# Design review: an antibody Fv against a Picosynechococcus peptidoglycan binding-like domain

Target sequence: MAPSTTLQYIEGDLMRGQSVRTLQARLNDFRLLDKPIQVDGVFGRETKLAVMSFQEKRGLKMDGIVGTETTKALSR

Starting Fv: VH: QVQLVQSGAEVKKPGSSVKVSCKTSGGTFSDFWMNWVRQAPGQGPEWMGRVFLGNGVTNYAQKFQGRITITADKSTSTAYMELSSLTSEDTAIYYCARHDKDLLFLALAYWGQGTLVTVSS VL: QSVLTQPPSASGTPGQRVTISCSGSSSNIGLNFVNWYQHLPGTAPKLLMSSFNKRASGVPARFSGSKSGTSASLAISGLRSEDEADYYCASLDSSTGSLVFGGGTKLTVL

Folding the sequences together gives this model.
């Protein structure tokens, strides 16, 4: 069974890994903030804001959480 | 021309609720976030929440969680904001405001005329 | 108690250049765009600047904006009596998920 793909900001216990790095690179394709976010594989505040800006553009709940609907929208 | 037209002023007693409407005219309705912002006397604007007009998805400011409900009715091109458990601190002008398609990141290009809500005994 | 900090007032004489500052944090201005609003008494707020430096439609070129670090600035050159108004900055805050505003700056034209 595949593990959960939900990615989010967790204050005090930041999510890390290749799935976060892949997300960050993909978010930078959309130019969502003043500057590209750092692609460091660490789901920090900057990554949360980029997700929220993407969700705004796509009419998704602006919660900064990358669940099923946000993942699907990012693939387009 | 896009216009946002709000319902009229209201006088409310503490503990009651108010529901303010915001009708869009002169443009498309469903592809936008409608935001609600209030401004009390002598204070800066305060963001309350937003709704995506096409599907009803919402975000609320934490301060108002539990007593705010923001909705949209596509058939009438109207958004609503309801605030419950009113106190005198809720006396303010309430605005609906919307971004433009070419402006991103919550740039509020269109504003309603404002609705004064006065909460007094 | 505003999340973004602005001086409460500013003033100038016609023809002068005036700047209005807006100070935030790494979770808002430091990471995202800044918008500016002009608010004339008895009217709704009007979008003046988006993306910190992009003038809204119909806004004269004497209005300009800049951003550095966690701060932003609105500049008005060639000041006119019609510029007398309240000015508010705004941004998106990643820590709360909220649109946040400054407390406003009342600009007086002497």
């Amino acid at each position: 069974m595949a593990p959960s793909t939900t990615l989010q900001y967790i204050e005090g216990d930041l999510m890390r890994g290749q799935s976060v790095r892949t997300l960050q690179a993909r978010l930078n394709d959309f130019r969502l903030l003043d500057k590209p976010i750092q692609v460091d594989g660490v789901f920090g505040r900057e990554t949360k804001l980029a997700v929220m800006s993407f969700q705004e553009k796509r009419g998704l709940k602006m919660d900064g959480i990358v669940g099923t609907e946000t993942t699907k929208a990012l693939s387009r | 021309q896009v216009q946002l037209v709000q319902s009229g002023a209201e006088v409310k007693k503490p503990g009651s609720s108010v529901k303010v409407s915001c009708k869009t005219s002169g443009g498309t309705f469903s592809d936008f976030w409608m935001n609600w912002v209030r401004q009390a006397p002598g204070q800066g604007p305060e963001w309350m929440g937003r709704v995506f007009l096409g599907n009803g998805v919402t975000n609320y400011a934490q301060k108002f969680q539990g007593r705010i409900t923001i909705t949209a009715d596509k058939s009438t091109s109207t958004a609503y904001m309801e605030l419950s458990s009113l106190t005198s601190e809720d006396t303010a002008i309430y605005y609906c405001a919307r971004h433009d398609k070419d402006l991103l990141f919550l740039a509020l290009a269109y504003w309603g005329q404002g609705t004064l809500v006065t909460v007094s005994s | 108690q505003s999340v973004l900090t602005q001086p409460p007032s500013a003033s100038g004489t016609p023809g002068q250049r005036v700047t209005i500052s807006c100070s935030g944090s790494s979770s808002n201005i430091g990471l995202n765009f800044v918008n500016w609003y002009q608010h004339l008494p008895g009217t709704a707020p009007k979008l003046l600047m988006s993306s910190f430096n992009k003038r809204a439609s119909g806004v004269p070129a004497r209005f300009s904006g800049s951003k550095s670090g966690t701060s932003a600035s609105l500049a008005i050159s060639g000041l006119r009596s019609e510029d007398e108004a309240d000015y508010y900055c705004a941004s998106l805050d990643s820590s709360t998920g909220s649109l946040v505003f400054g407390g406003g700056t009342k600009l007086t034209v002497l």

The target sequence comes from a peptidoglycan binding-like domain-containing protein of an unclassified Picosynechococcus. Binder residues are labelled heavy or light, and all others belong to the target. Numbering is sequential along each chain.

The site is a helix running from about R45 to R58, plus the following loop, G59 to M62. In the starting design, heavy F105 and heavy L106 in CDR-H3 meet E56, while heavy W33 and CDR-H2 cover the loop. The light chain lies against R45, K48 and L49. All structures and binding effects described here are computed predictions, not measurements.

## Heavy L106Y

Heavy L106Y ranks far lower than the starting design, which is the first incumbent. The leucine rests against E56 and hydrogen-bonds to it through its backbone. The mutant has no reliable pose, so the cause is uncertain, but tyrosine may be too bulky for so close an approach.

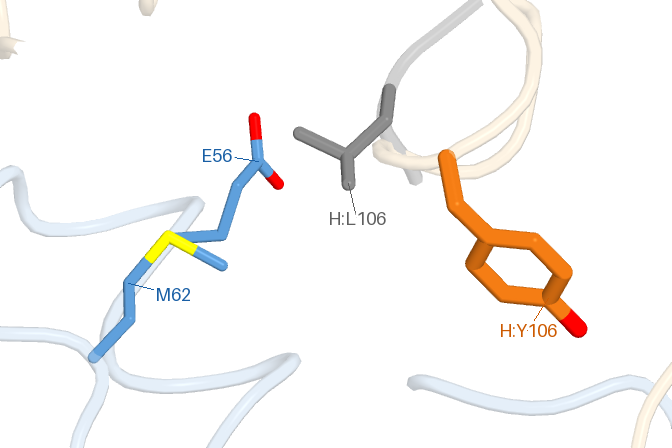
Heavy L106Y near target E56 and M62, with the old side chain gray, the new one orange and target residues blue. Dashes in these pictures mark polar contacts in a single prediction; some don't hold up in repeat predictions, and the text doesn't count them.

## Heavy F52G/T58S

Heavy F52G/T58S is predicted to diminish binding sharply. In the incumbent, heavy F52 covers G59, while heavy T58 only grazes K61. A target glycine leaves its backbone open to a flat ring, so losing the phenylalanine is a plausible cost. However, the mutant's placement is uncertain and neither edit is tested alone.

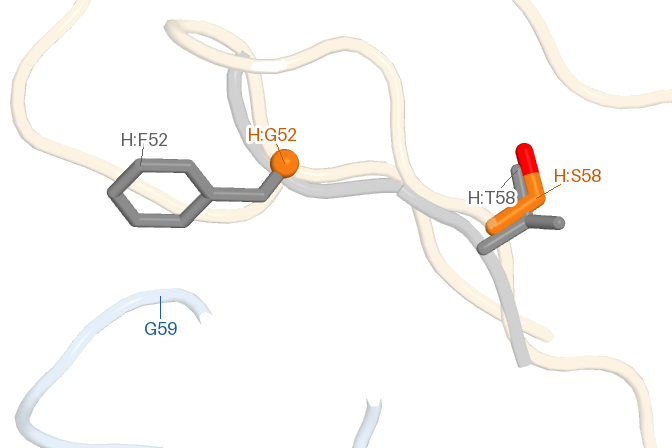
Heavy F52G/T58S laid onto the incumbent's pose, with target G59.

## Heavy L106T

With heavy L106T, the design ranks far lower and finds no dependable binding mode. Threonine is shorter and more polar than leucine and branches next to the backbone. It may lose the packing against E56 or disturb the backbone hydrogen bond.

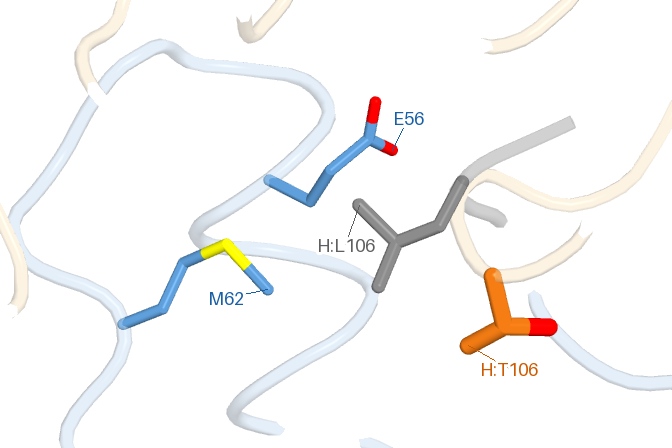
Heavy L106T beside target E56 and M62.

## Heavy W33M / light S27Q

Heavy W33M / light S27Q ranks far below the incumbent. The tryptophan in CDR-H1 hydrogen-bonds to the E56 backbone and lies across E56, G59, L60 and M62, whereas light S27 scarcely reaches R45. Methionine has neither the broad ring nor its NH donor. That may explain the loss, though the edits come together and yield no trustworthy pose.

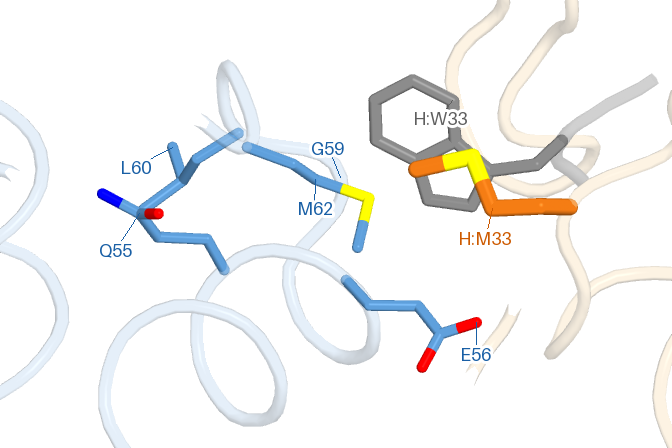
Heavy W33M among target Q55, E56, G59, L60 and M62.

## Heavy F105G

Heavy F105G is predicted to diminish binding. The phenylalanine touches S53 and bonds to E56 through its backbone, while glycine keeps no lasting contact. Heavy L106 also loses its bond to E56, and light L31 leaves E46. A new hydrogen bond from heavy H99 to E56 does not compensate. The ring probably helps hold the CDR-H3 backbone in place.

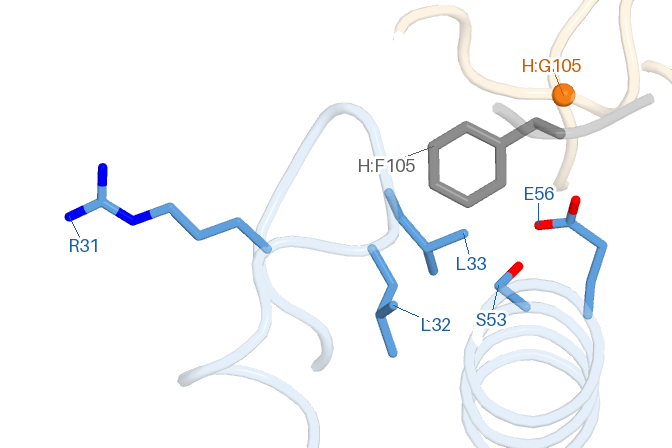
Heavy F105G with target R31, L32, L33, S53 and E56.

## Heavy F52K/L106Y

The heavy F52K/L106Y mutant ranks far lower and cannot be placed with confidence. A flexible, charged lysine replaces the ring over G59. Since heavy L106Y is already very damaging alone, this says little about the lysine.

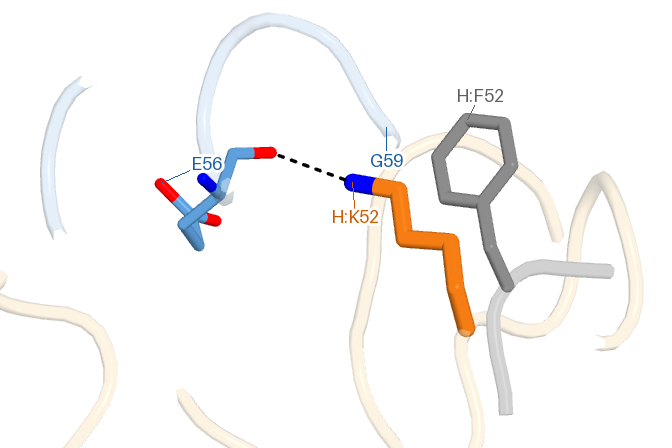
Heavy F52K near target E56 and G59.

## Light S26D/S27E

Light S26D/S27E ranks about level with the incumbent and is not kept. Both CDR-L1 serines only brush R45. In the mutant, light D26 hydrogen-bonds to R45 through its backbone, and light E27 forms a salt bridge with it. However, light E27 also sits near the like-charged E11, light L31 loses E46, and light N32 loses L49. The gains and costs appear to cancel.

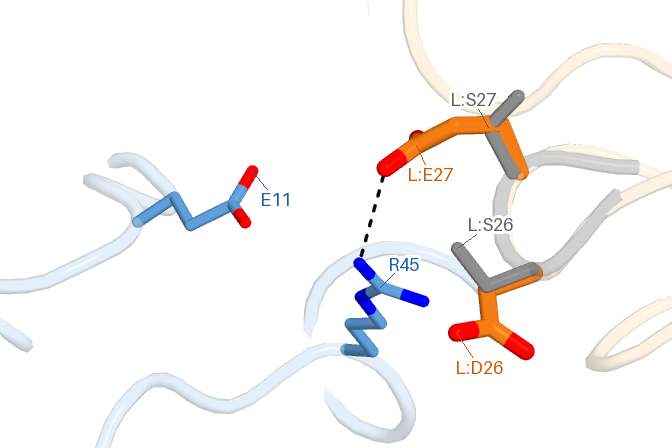
Light S26D/S27E with target E11 and R45, the old binder laid onto the new pose.

## Heavy F52Y/L106Y

A large drop in binding is predicted for heavy F52Y/L106Y, and no clear pose emerges. The first edit keeps an aromatic ring at the position facing G59 and adds only a hydroxyl. Heavy L106Y could account for the whole drop, so tyrosine at heavy 52 remains an open question.

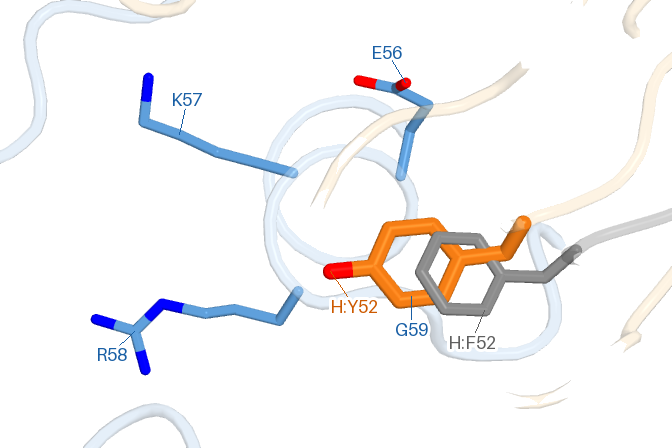
Heavy F52Y beside target E56, K57, R58 and G59.

## Heavy L106I

Heavy L106I ranks far lower, with no reliable placement. Isoleucine matches leucine in size and hydrophobicity but branches closer to the backbone. Together with the tyrosine and threonine results, this suggests that the position beside E56 depends on leucine's particular shape.

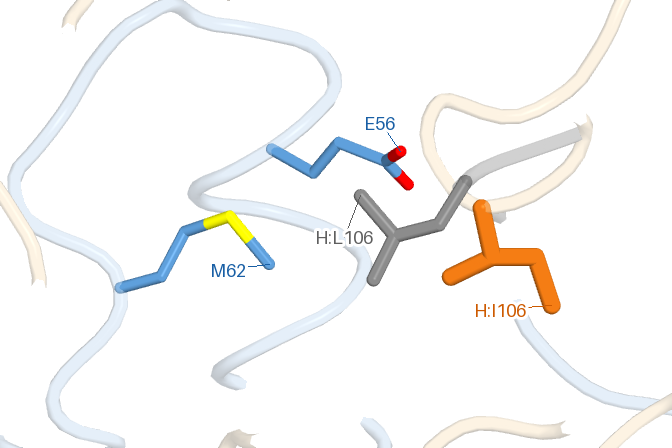
Heavy L106I laid onto the incumbent's pose, with target E56 and M62.

## Light S26L/S94D

Light S26L/S94D is predicted to boost binding and becomes the incumbent. In CDR-L3, light S94 touches L49 and bonds to K48 through its backbone. The aspartate instead lies against K48 and pairs with its positive charge in a salt bridge. The new light L26 rests against E11, adding contact without a like charge.

The pose also shifts. Heavy F52 gains R58, heavy F105 gains M52 and light L31 gains Y9, while heavy W33 and heavy R50 lose their packing with M62 and heavy V57 leaves K61. The salt bridge is an appealing explanation, but neither edit can take the credit alone.

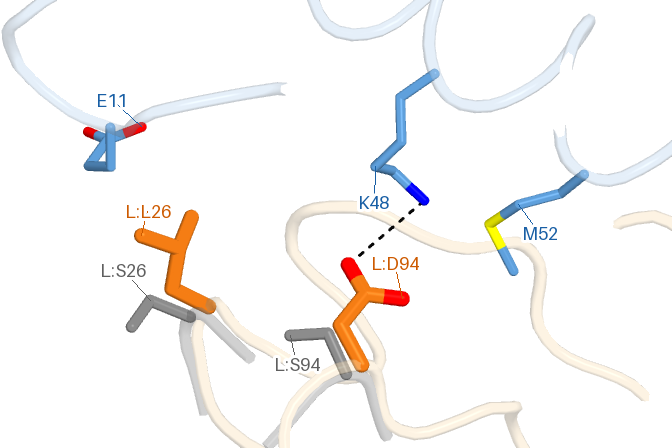
Light S26L/S94D with target E11, K48 and M52, the old binder laid onto the new pose.

## Heavy N55H

Heavy N55H ranks lower than the new incumbent. Both asparagine and histidine at this CDR-H2 position hydrogen-bond to the G59 backbone, and histidine adds packing there. The contacts do not explain the decline.

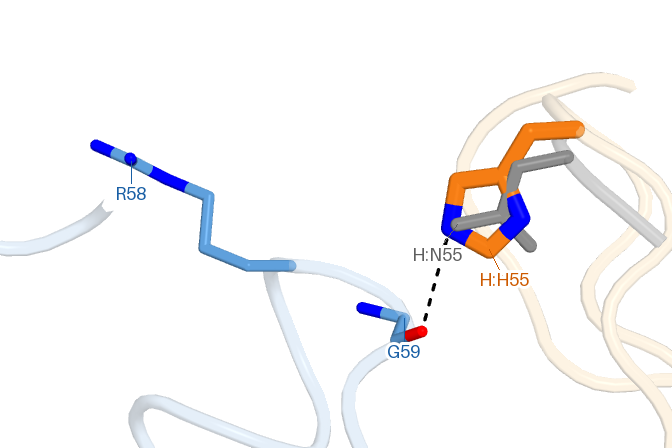
Heavy N55H next to target R58 and G59.

## Heavy F105D / light G30S

Heavy F105D / light G30S is predicted to diminish binding greatly, and its pose is unresolved. In the incumbent, heavy F105 nestles among L33, L49, M52 and S53, while light G30 only skims R45. Burying a carboxylate in that largely nonpolar patch is probably costly, although the light edit may contribute.

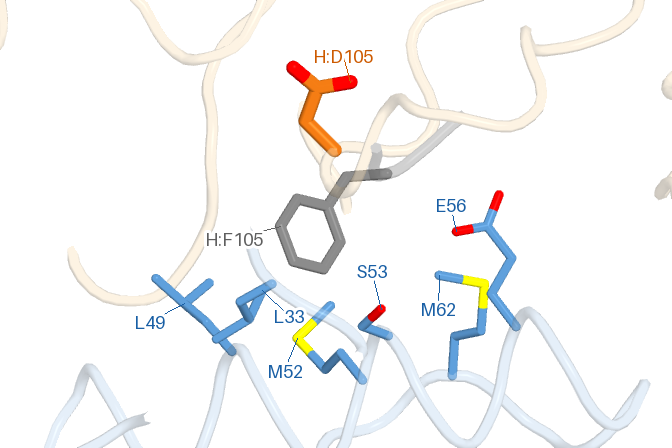
Heavy F105D with target L33, L49, M52, S53, E56 and M62.

## Heavy F105I

Heavy F105I ranks far lower and gives no convincing pose. Hydrophobicity alone therefore seems insufficient. Isoleucine likely lacks the reach and flat face that let phenylalanine span the patch from L33 to S53.

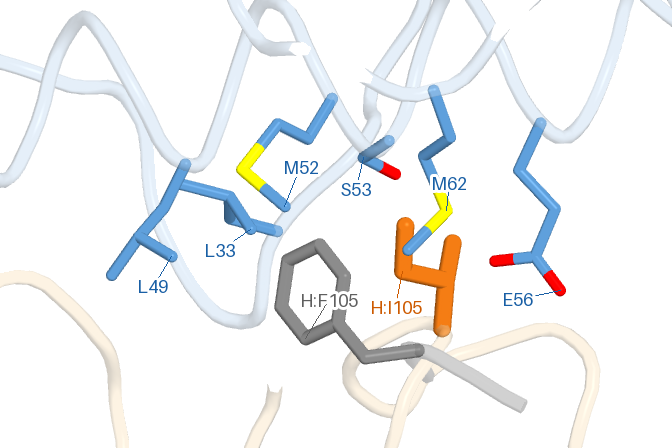
Heavy F105I among target L33, L49, M52, S53, E56 and M62.

## Heavy F105Q / light L26S

Predicted binding falls steeply with heavy F105Q / light L26S. Glutamine keeps the backbone bond to E56 but loses all the ring's packing, and the restored serine gives up E11. Heavy W33 loses L60 and heavy N55 its bond to G59. A new backbone bond from heavy K101 to K57 and relief of the like-charge pairing of light K67 with R45 do not offset this. Bonding to E56 apparently cannot replace the lost packing.

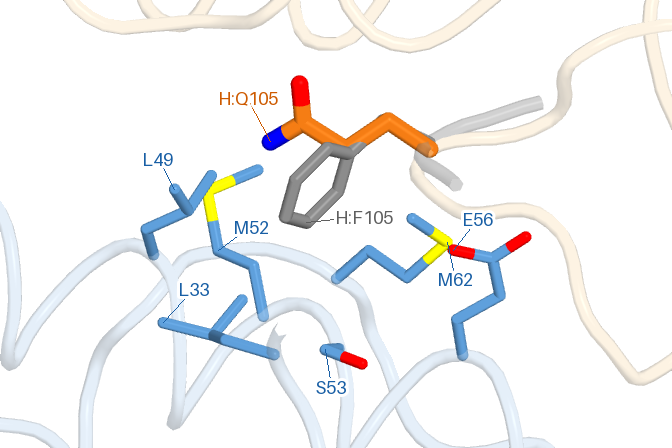
Heavy F105Q near target L33, L49, M52, S53, E56 and M62.

## Light L31G

The light L31G mutant ranks lower. This CDR-L1 leucine lies against Y9 and R45 and bonds to R45 through its backbone, whereas glycine only grazes R45 and L49. Light L26 also loses E11, and light N32 trades a hydrogen bond to K48 for contact with L49. Light D94 gains a salt bridge to R45 and a backbone bond to K48, but the leucine's packing and support of its loop seem to matter more.

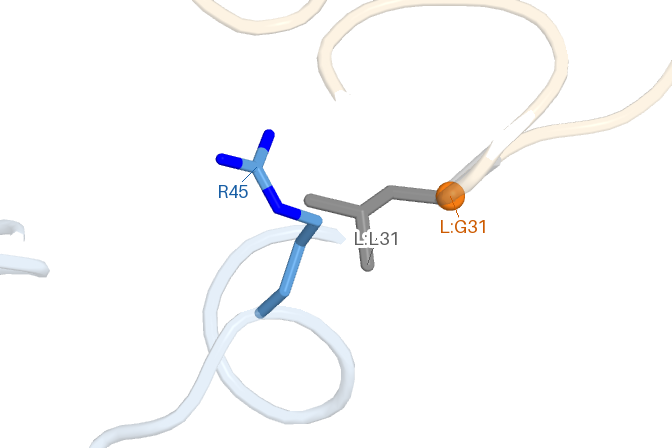
Light L31G with target R45, the old binder laid onto the new pose.

## Heavy T58Y

Heavy T58Y ranks higher and joins light S26L/S94D in the incumbent. Neither threonine nor tyrosine at this CDR-H2 position contacts the target consistently. Elsewhere, heavy W33 regains M62 and the backbone of light L31 bonds to K48. The effect may be an indirect adjustment of the loops, but the contacts do not show how.

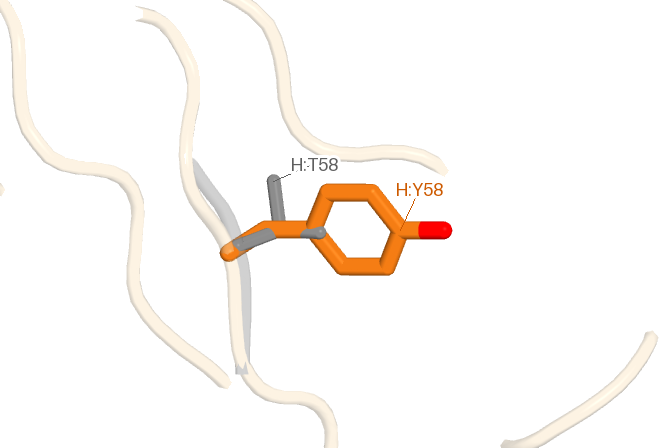
Heavy T58Y, with no target residue close enough to be drawn.

## Heavy R50D

Heavy R50D is predicted to diminish binding severely, leaving no dependable pose. The arginine makes only marginal contact with M62, too little to explain the result. Reversing the charge at the base of CDR-H2 may unsettle neighbouring loops or repel E56.

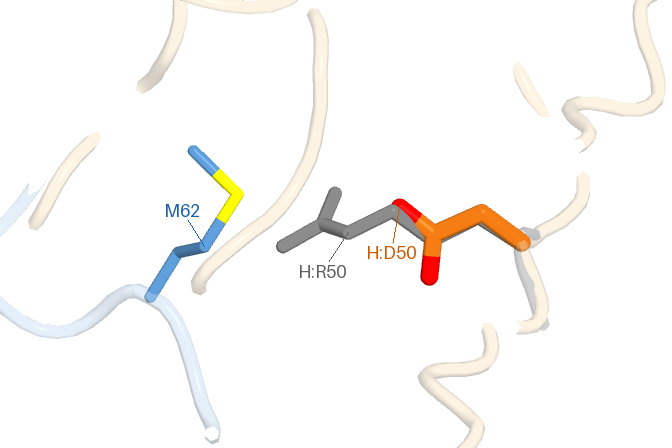
Heavy R50D laid onto the incumbent's pose, with target M62.

## Heavy F52E/F105V

Heavy F52E/F105V ranks far lower, and its placement is uncertain. It removes both the ring over R58 and G59 and the ring against L33, L49, M52 and S53. Valine plausibly shares isoleucine's shortcomings, but the separate effects of the edits are unknown.

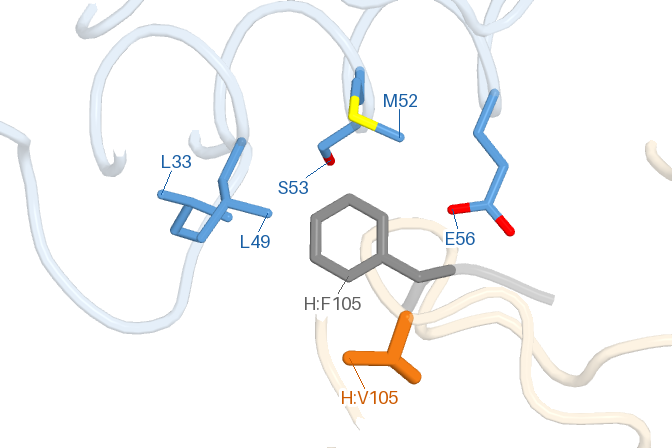
Heavy F105V laid onto the incumbent's pose, with target L33, L49, M52, S53 and E56.

## Final design

The best design carries heavy T58Y and light S26L/S94D. It ranks far higher than the start, and its interface is predicted with confidence.

Final Fv: VH: QVQLVQSGAEVKKPGSSVKVSCKTSGGTFSDFWMNWVRQAPGQGPEWMGRVFLGNGVYNYAQKFQGRITITADKSTSTAYMELSSLTSEDTAIYYCARHDKDLLFLALAYWGQGTLVTVSS VL: QSVLTQPPSASGTPGQRVTISCSGSLSNIGLNFVNWYQHLPGTAPKLLMSSFNKRASGVPARFSGSKSGTSASLAISGLRSEDEADYYCASLDDSTGSLVFGGGTKLTVL

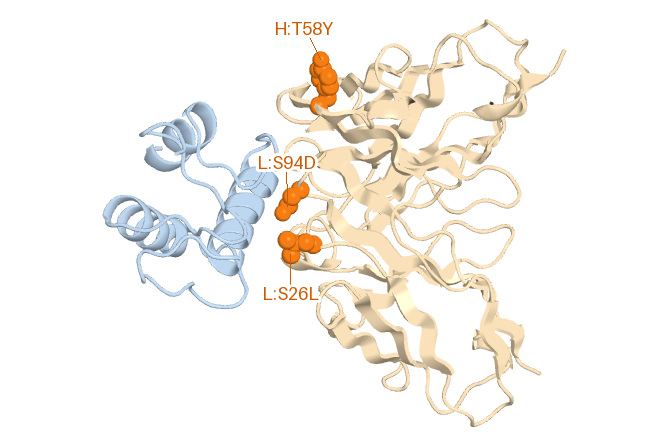
The whole final complex, with the target pale blue, the binder pale orange and side chains that differ from the start as orange spheres.

## What this target wants

The predictions favor a heavy-chain core built around E56, which takes backbone hydrogen bonds from heavy F105 and heavy L106. Heavy 105 does best with phenylalanine on the L33, L49 and M52 patch, and heavy 106 with leucine. Along the G59 loop, asparagine is preferred to histidine at heavy 55. The rings of heavy W33 and heavy F52 also look worth keeping, though that evidence comes only from paired edits.

The predicted gains lie around this core: an aspartate at light 94 facing K48 together with a leucine at light 26, and a tyrosine at heavy 58. Light 31 favors leucine over glycine against Y9 and R45.

The predictions argue against smaller or polar residues at heavy 105, bulky or beta-branched ones at heavy 106, and aspartate at heavy 50. Acidic residues at light 26 and 27 engage R45 but bring no net benefit, possibly because E11 lies so close.